# An antibody Fv against Cas2, one mutant at a time

The starting design is an antibody Fv that sits across strands, helices and loops of CRISPR-associated endoribonuclease Cas2 1, with the heavy chain supplying most of the interface.

Target sequence: MTVKHLIVCYDVEKTKDRNKVIKVLEYYGLIRVQYSVFMGSLTETRLHQMNARIKREFTKPSIKILVIEVCNACMERALLVHEELPKVNRQFEVI

Starting design: VH: QVQLVQSGAEVKKPGSSVKVSCKASGGNLTFYPIHWVRQAPGQGLEWMGGILAVVDKTDYNQRFKGRVTITADESTSTAYMELSSLRSEDTAVYYCARNLRPVVPASLLAYWGQGTLVTVSS VL: DIVMTQTPLSLSVTPGQPASISCRSSQSLVDPNFGSLLHWYLQKPGQSPQLLIYFASNRASGVPDRFSGSGSGTDFTLKISRVEAEDVGVYYCMQSLQSPPTFGQGTKLEIK

Modelled complex:
């Protein structure tokens, strides 16, 4: 079982489209860490499934989504400055 | 490599509070859940609670009835666990542990501190 | 709370012989993303616990291949193919599907 760490960023002006993107990311268990930034970890298989769904469902040019895989060592060196936590985060039931 | 170093042993009286620190080096606490687990003498392991600092989310074992407060200071890479209204049955070794994976809903206690003995006696 | 039950609670093994520890949960531990959220820890005498197996069957870094985990759903097994003196300690299973995460009672492994 290979686990991949992710950062997903999006730039989507229409709230309706943005909410659809958010719902897909939440379905795959990613956590919103900034207003337009999600992070999480997925198995390689689930990552392929999510990427395929994103490509299939979000074809409008106005929906801009960036998915970045981050290495283990890179995550260990990650820095967050001037943290402002998202106001709503209901995904966690177990830490 | 990630290492967790905890504050030293403490002797406390019943009714007081204790605050145990857990400092991480060689990694970060921001993106990885930090857990607190205790072990009474000769007993098993008991999860107390945890924090995911990046989203300021805490979760507590209800068995402690709000006596536990878990915080993190990201600037110093230090997590804290405070246990109030101490009783003699709170005498235990208190461990901090960091999750194996960042931002994952599953608790995987991969890196453990050395433990902090808290003795509660009159 | 999900109750985790280990058997046996104590195990005495001749060096070089296999050992097997069972863990049963009061409800299914299956997660759609990661499979069974069941993990094994070893606490050697005088030491902090260490992660041995995660997601039922994946060995943690540095864990010898004589350790293997199996099972799914509610019934899980940790096996040591050839017990060595350094394997002495208390073995704990833990579920992380629901809060609070809960541990089994522990299985003390001794050399006879």
């Amino acid at each position: 079982m290979t686990v991949k760490h992710l950062i997903v960023c999006y730039d989507v002006e229409k709230t309706k489209d943005r909410n659809k993107v958010i719902k897909v990311l939440e379905y795959y268990g990613l956590i919103r860490v900034q207003y337009s930034v999600f992070m999480g970890s997925l198995t390689e298989t689930r990552l392929h499934q999510m990427n395929a769904r994103i490509k299939r469902e979000f074809t409008k040019p106005s929906i801009k989504i960036l998915v970045i895989e981050v290495c283990n060592a890179c995550m260990e060196r990650a820095l967050l400055v001037h943290e402002e936590l998202p106001k709503v985060n209901r995904q966690f039931e177990v830490i | 490599q990630v290492q967790l170093v905890q504050s030293g042993a403490e002797v406390k009286k019943p009714g007081s509070s204790v605050k145990v620190s857990c400092k991480a080096s060689g990694g970060n606490l921001t993106f990885y859940p930090i857990h607190w687990v205790r072990q009474a003498p000769g007993q098993g392991l008991e999860w107390m609670g945890g924090i995911l600092a990046v989203v300021d989310k805490t979760d507590y074992n209800q068995r402690f009835k709000g006596r536990v407060t878990i915080t993190a200071d990201e600037s110093t890479s230090t997590a804290y666990m405070e246990l109030s209204s101490l009783r003699s049955e709170d005498t235990a070794v208190y461990y901090c542990a960091r999750n194996l994976r960042p931002v994952v809903p599953a608790s995987l206690l991969a890196y453990w501190g050395q433990g902090t003995l808290v003795t509660v006696s009159s | 709370d999900i109750v985790m039950t280990q058997t046996p609670l104590s195990l005495s093994v001749t060096p070089g012989q296999p050992a097997s520890i069972s863990c049963r949960s009061s409800q299914s531990l299956v997660d759609p993303n990661f499979g069974s959220l069941l993990h094994w820890y070893l606490q050697k005498p005088g030491q902090s616990p260490q992660l041995l197996i995660y997601f039922a069957s994946n060995r943690a870094s540095g864990v010898p291949d004589r350790f293997s985990g199996s099972g799914s759903g509610t019934d899980f097994t940790l096996k040591i193919s050839r017990v060595e003196a350094e394997d002495v300690g208390v073995y704990y299973c833990m579920q992380s599907l629901q809060s609070p995460p809960t541990f089994g009672q522990g299985t003390k492994l001794e050399i006879k």

Binder residues carry H: (heavy) or L: (light) and are numbered sequentially along each chain. Residues without a prefix, such as H5 or L80, belong to the target. All structures and outcomes here are computed, and none has been checked by experiment.

In CDR-H1, H:F31 rests on a hydrophobic patch of M39, M75, A78, L79 and L80. CDR-H2 meets V33, while CDR-H3 covers strand residues including V3, H5, I31 and S41. CDR-L1 reaches T43 and R46.

## 1. L:P32N

L:P32N gives a predicted gain. The CDR-L1 proline has no stable target contact, and the asparagine only grazes R46. Elsewhere, L:F34 gains contact with V3, and H:H35 hydrogen-bonds to the I95 backbone. Removing a rigid proline may let the loop settle more favorably. This mutant becomes the working design.

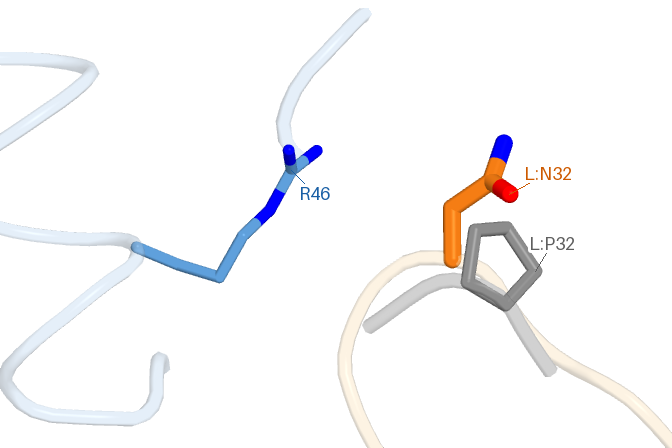
L:P32N is shown near R46, with the old side chain gray, the new one orange and target residues blue. Only one of the repeated predictions is pictured each time, with dashes for its possible hydrogen bonds; only those that persist from model to model count as bonds in the text.

## 2. H:V55G

H:V55G is expected to reduce affinity. This CDR-H2 valine lies against V33 and F92, whereas glycine only skims R32, V33 and L85. H:L52 also loses F92. The likely cost is lost hydrophobic surface, perhaps with a looser backbone, and valine stays.

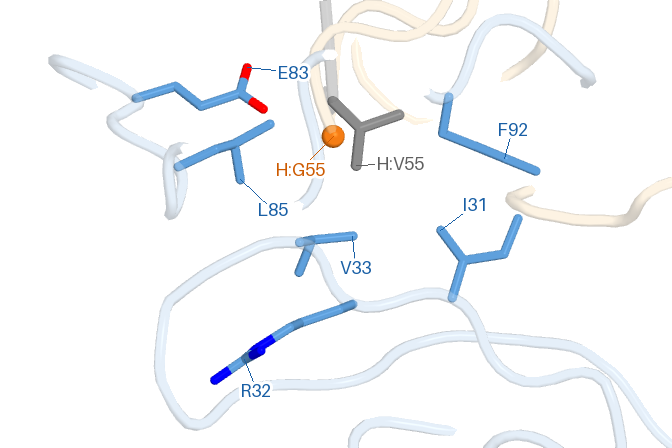
H:V55G is shown with I31, R32, V33, E83, L85 and F92.

## 3. H:T58I + H:V104T

H:T58I + H:V104T leaves predicted affinity about the same. In CDR-H2, H:T58 gives up a marginal touch on I95. In CDR-H3, valine rests against S41, while the similarly shaped threonine finds no steady partner. Neither contact seems essential, and the pair is not kept.

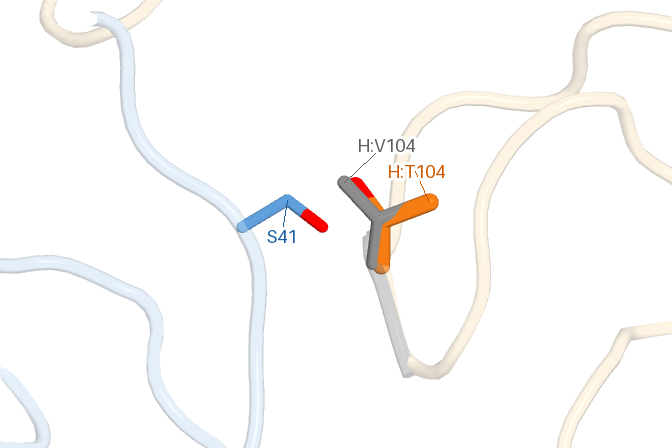
H:V104T is shown beside S41.

## 4. H:I51W + L:S99V

The prediction for H:I51W + L:S99V is essentially unchanged. The CDR-H2 isoleucine only brushes I95, and the larger tryptophan makes no lasting contact. In CDR-L3, a backbone hydrogen bond with E93 gives way to a faint touch on I95. H:P33 and H:H35 lose I95, while H:Y32 gains a bond to N72. The target's C-terminal end may contribute little, or the changes may cancel. Neither mutation is retained.

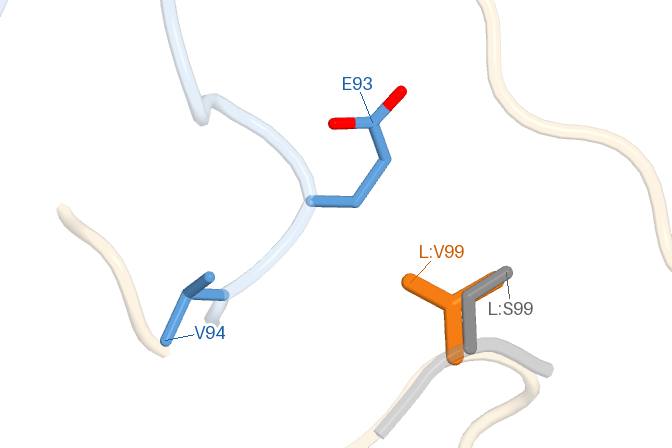
L:S99V is shown with E93 and V94.

## 5. L:N33L

L:N33L brings a predicted loss. This CDR-L1 asparagine hydrogen-bonds to R46 and the Y28 backbone. Leucine leans on Y28, but its side chain can form neither bond, and some heavy-chain contacts with F92 and I95 also disappear. The site appears to prefer a polar partner, and asparagine remains.

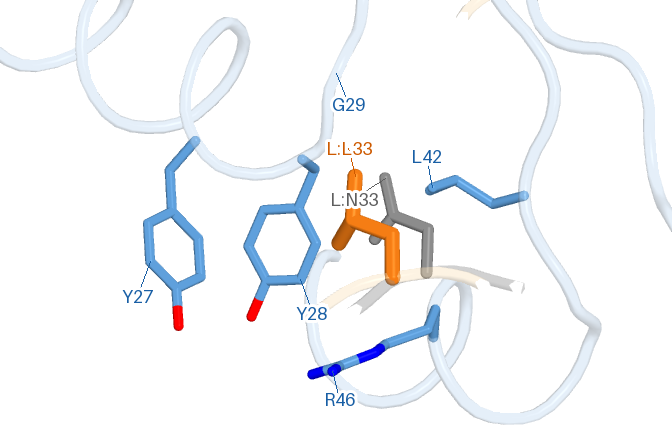
L:N33L is shown among Y27, Y28, G29, L42 and R46.

## 6. H:V103Q

A predicted loss follows H:V103Q. Valine in CDR-H3 fits against I31, M39 and G40, while glutamine contacts S41 instead. A compact, nonpolar side chain probably suits this hydrophobic strand surface better than a long, polar one. The working design keeps valine.

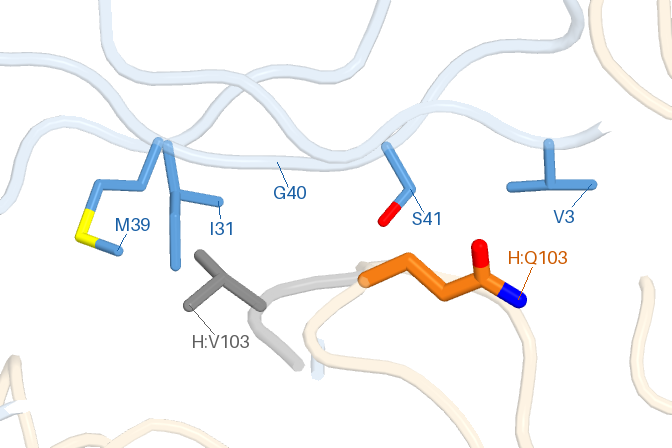
H:V103Q is shown with V3, I31, M39, G40 and S41.

## 7. H:R101F + H:V104T

H:R101F + H:V104T is expected to enhance affinity. In CDR-H3, phenylalanine covers V3 and H5, as arginine does before it. Threonine gives up valine's contact with S41 and just reaches I31. An uncharged ring plausibly suits valine and histidine, and H:V104T also occurs in the neutral mutant 3, but neither mutation is tested alone, so the gain belongs to the pair. Both join L:P32N in the working design.

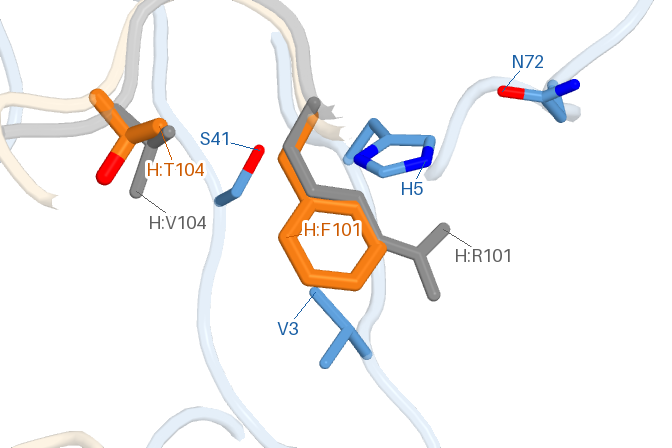
H:R101F + H:V104T is shown with V3, H5, S41 and N72.

## 8. H:T30W + H:P102S

H:T30W + H:P102S is predicted to be neutral. Tryptophan in CDR-H1 meets L80 just as threonine does, so its bulk reaches no new partner. Serine in CDR-H3 preserves proline's M75 contact and backbone bond to S41, and hydrogen-bonds to H5 instead of resting against it. H:F101 loses H5, which may offset the new bond. The pair is set aside.

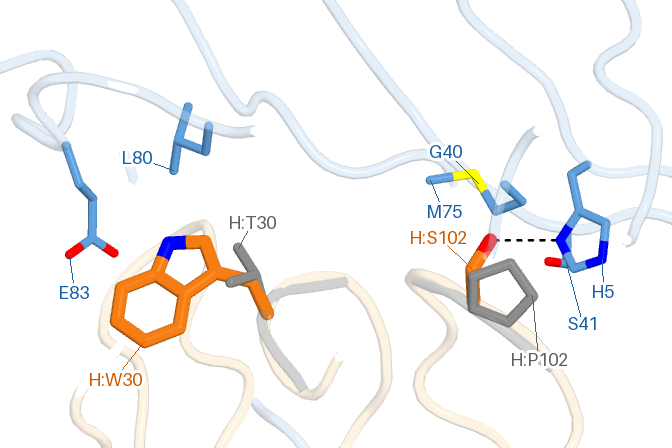
H:T30W + H:P102S is shown with H5, G40, S41, M75, L80 and E83.

## 9. L:N32D + L:F34T

L:N32D + L:F34T produces a predicted loss. Aspartate keeps the backbone hydrogen bond to R46 but, despite its charge, adds no salt bridge. L:F34 lies on L42 and T43, while the smaller threonine scarcely reaches M1, S41 and T43. H:P102 also loses its bond to S41. Lost aromatic packing is a plausible cause, though the mutations are not separated. Both are dropped.

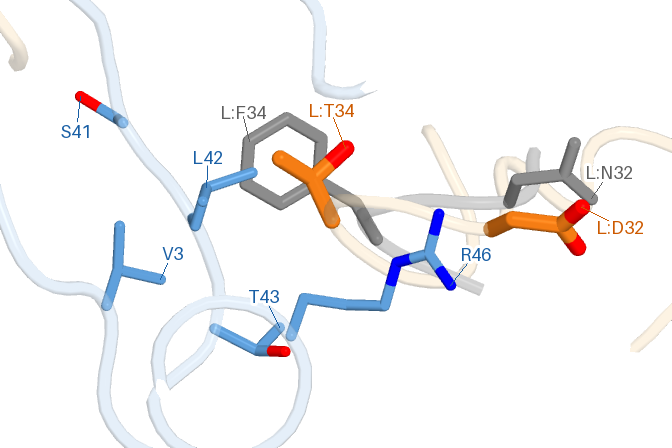
L:N32D + L:F34T is shown with V3, S41, L42, T43 and R46.

## 10. H:F101S + L:N32Y

Affinity is expected to fall with H:F101S + L:N32Y. Serine hardly reaches V3 and H5, which phenylalanine covers. Tyrosine lies against Y27 and R46, but the backbone bond to R46 is gone, as is the bond from L:N33 to Y28. Either the thinner CDR-H3 packing or the disturbed CDR-L1 bonds could be responsible. The working design stands.

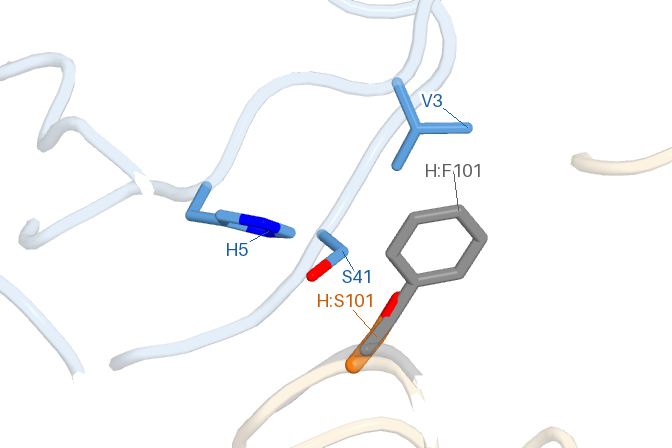
H:F101S is shown with V3, H5 and S41.

## 11. H:V54N

H:V54N results in a predicted loss. The CDR-H2 valine sits against V33, whereas asparagine makes only glancing contact with V33, L80 and E83. As at neighboring H:V55, nonpolar contact with V33 seems to matter, and an amide is a poor substitute. Valine is retained.

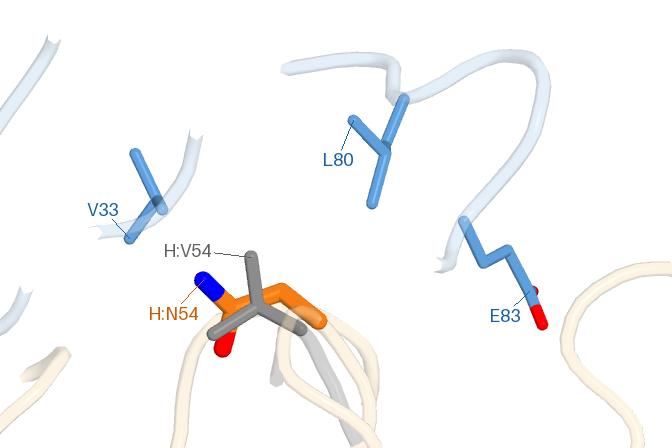
H:V54N is shown with V33, L80 and E83.

## 12. H:F31L + L:N33W

H:F31L + L:N33W gives a large predicted loss. Leucine holds M39, M75 and A78 but no longer spans L79 and L80. Tryptophan rests on Y28 and G29 and bonds to the Y27 backbone, replacing asparagine's bonds to Y28 and R46. Weakening a hydrophobic anchor and a polar one together may explain the size of the effect. Neither mutation is kept.

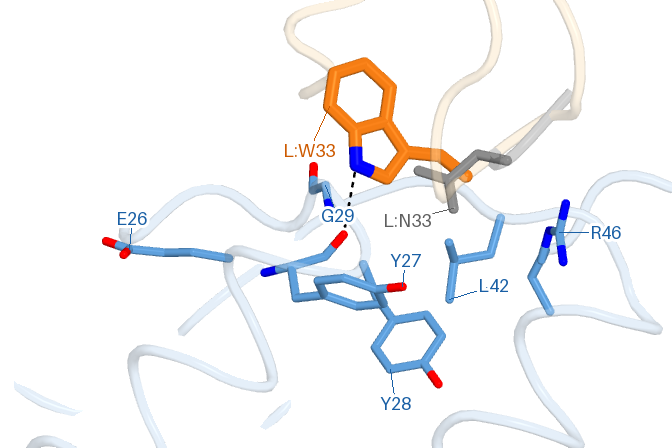
L:N33W is shown with E26, Y27, Y28, G29, L42 and R46.

## 13. H:F101R + H:P102Y

H:F101R + H:P102Y is expected to reduce affinity sharply. The restored arginine still meets V3 and H5. Tyrosine keeps proline's contacts and adds M39, G40 and a hydrogen bond to the L6 backbone. However, H:V103 loses I31 and M39, and H:Y32 loses M75. The bulky ring may displace useful neighbors, and the return to arginine may carry its own cost. The pair is discarded.

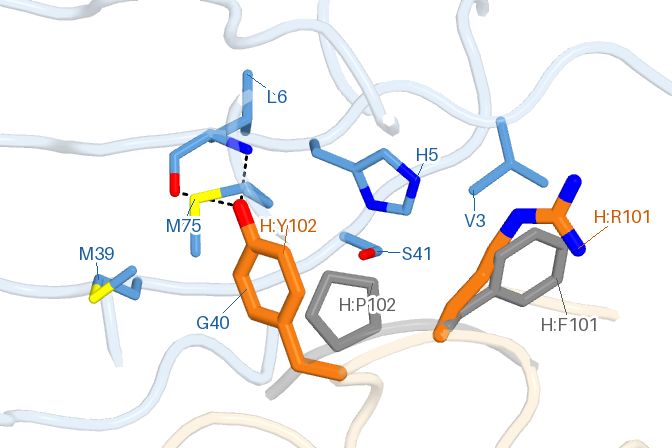
H:F101R + H:P102Y is shown with V3, H5, L6, M39, G40, S41 and M75.

## 14. H:Y32K + L:N33Q

The outcome of H:Y32K + L:N33Q is a predicted loss. Lysine in CDR-H1 trades tyrosine's packing against M75 and E76 for a hydrogen bond to N72 and a salt bridge with E76. Glutamine contacts L42, T43 and R46 and bonds to the T43 backbone, but asparagine's bonds vanish, along with the bond from L:N32 to R46. The new polar contacts apparently fail to repay what is lost. The working design is unchanged.

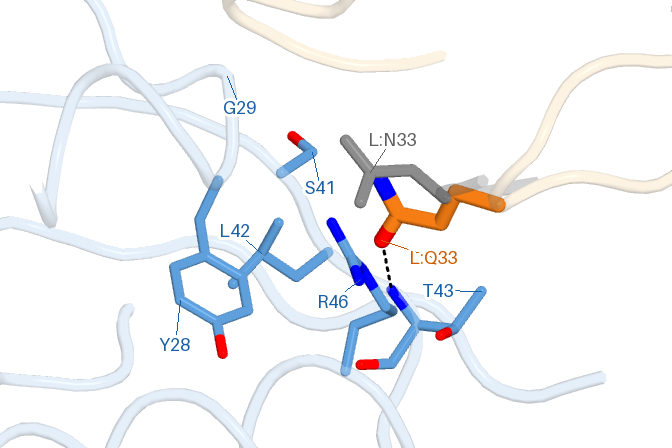
L:N33Q is shown with Y28, G29, S41, L42, T43 and R46.

## 15. H:T104Q

H:T104Q makes no appreciable difference to predicted affinity. Threonine only grazes I31, while glutamine lies against I31 and G40 and hydrogen-bonds with G29 and S41. The Fv also shifts on the target. The richer contacts do not explain the flat result, and threonine stays.

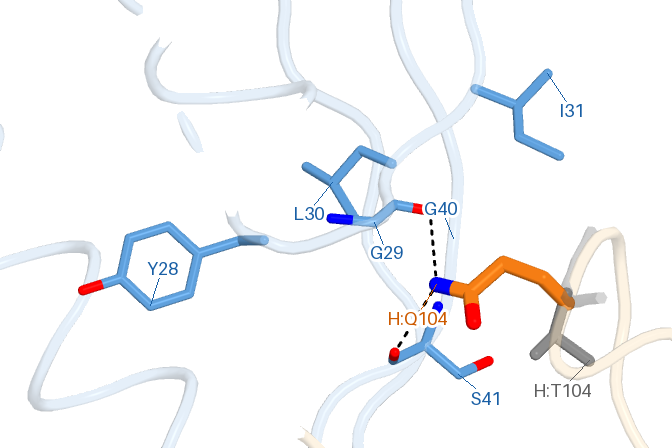
H:T104Q is shown with Y28, G29, L30, I31, G40 and S41.

## 16. H:Y32M + L:N33L

H:Y32M + L:N33L is expected to reduce affinity. Methionine keeps tyrosine's contact with E76 but misses M75, and H:F31 loses L79. Leucine again replaces the bonds to Y28 and R46 with packing against Y28. Because L:N33L is already unfavorable alone in mutant 5, the effect of methionine remains uncertain. Neither is carried forward.

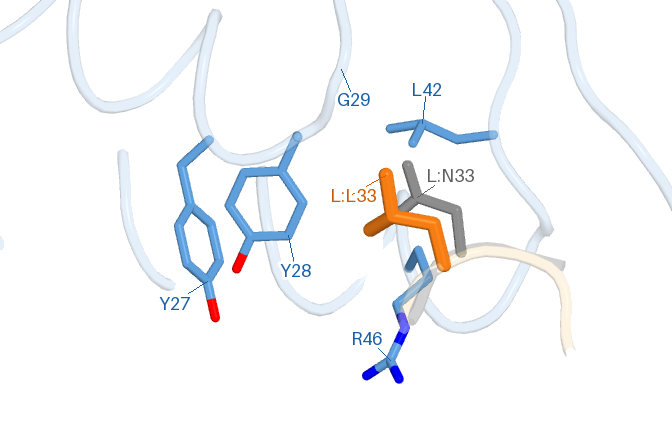
L:N33L is shown with Y27, Y28, G29, L42 and R46.

## 17. L:N32I

Predicted affinity holds steady with L:N32I. Asparagine's backbone bond to R46 gives way to isoleucine packing against the same residue. Tolerance of such different side chains fits the idea that mutant 1 benefits mainly from removing proline. Asparagine remains in the working design.

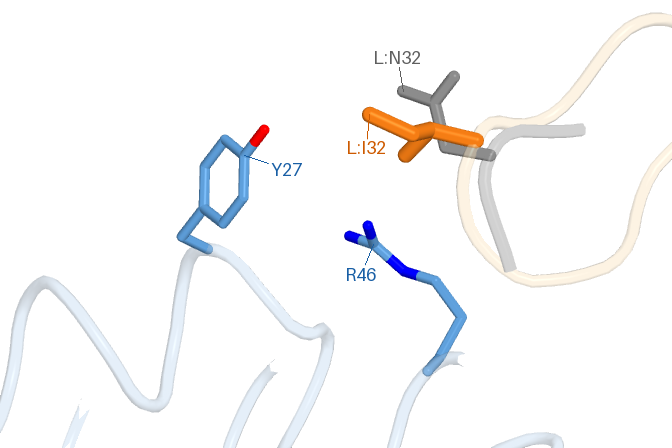
L:N32I is shown beside Y27 and R46.

## 18. H:A53K

H:A53K yields neither a predicted gain nor a loss. At this CDR-H2 position, alanine and lysine both merely brush E83, and no salt bridge forms. A flexible charge at the edge of an interface may simply stay in water. The mutation is not adopted.

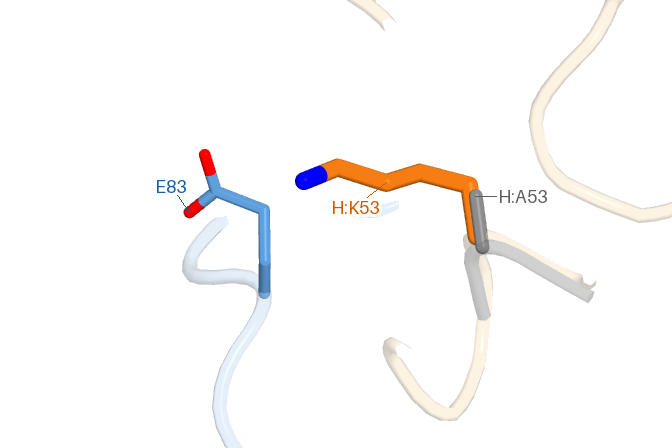
H:A53K is shown near E83.

## The final design and what this target wants

The best design overall is mutant 7, which carries L:P32N + H:R101F + H:V104T. It shows a large predicted gain over the start, with moderate confidence in the modelled interface.

Final design: VH: QVQLVQSGAEVKKPGSSVKVSCKASGGNLTFYPIHWVRQAPGQGLEWMGGILAVVDKTDYNQRFKGRVTITADESTSTAYMELSSLRSEDTAVYYCARNLFPVTPASLLAYWGQGTLVTVSS VL: DIVMTQTPLSLSVTPGQPASISCRSSQSLVDNNFGSLLHWYLQKPGQSPQLLIYFASNRASGVPDRFSGSGSGTDFTLKISRVEAEDVGVYYCMQSLQSPPTFGQGTKLEIK

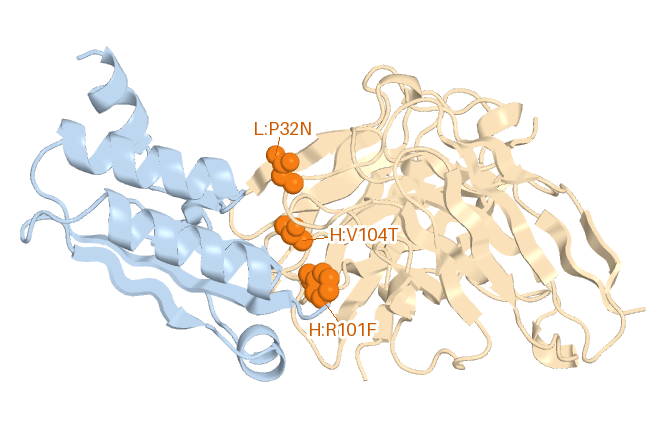
The whole final complex is shown with the target pale blue, the binder pale orange and the side chains that differ from the start as orange spheres.

The predictions favor fitted hydrophobic contacts from the heavy chain. Single mutations support compact nonpolar side chains at H:V54 and H:V55 against V33, and at H:V103 against I31, M39 and G40. Paired mutations suggest, less directly, aromatic rings at H:F31 on the patch around M75 and L80, H:Y32 on M75 and E76, and H:F101 on V3 and H5.

On the light chain, they favor a short amide at L:N33, bonding to R46 and the Y28 backbone. Beside it, asparagine or isoleucine in place of L:P32 appears suitable, as does the ring of L:F34 on L42 and T43. The salt bridge from H:R98 to E76 and the bonds from H:N28 to the M75 and E76 backbones are present in the final design but untested.

The predictions argue against shrinking the hydrophobic anchors or making them polar, against replacing L:N33, and possibly against a bulky ring at H:P102. They give no reason to add bulk or charge at H:T30, H:I51 or H:A53, or to pursue new contacts at the expense of those that carry the interface.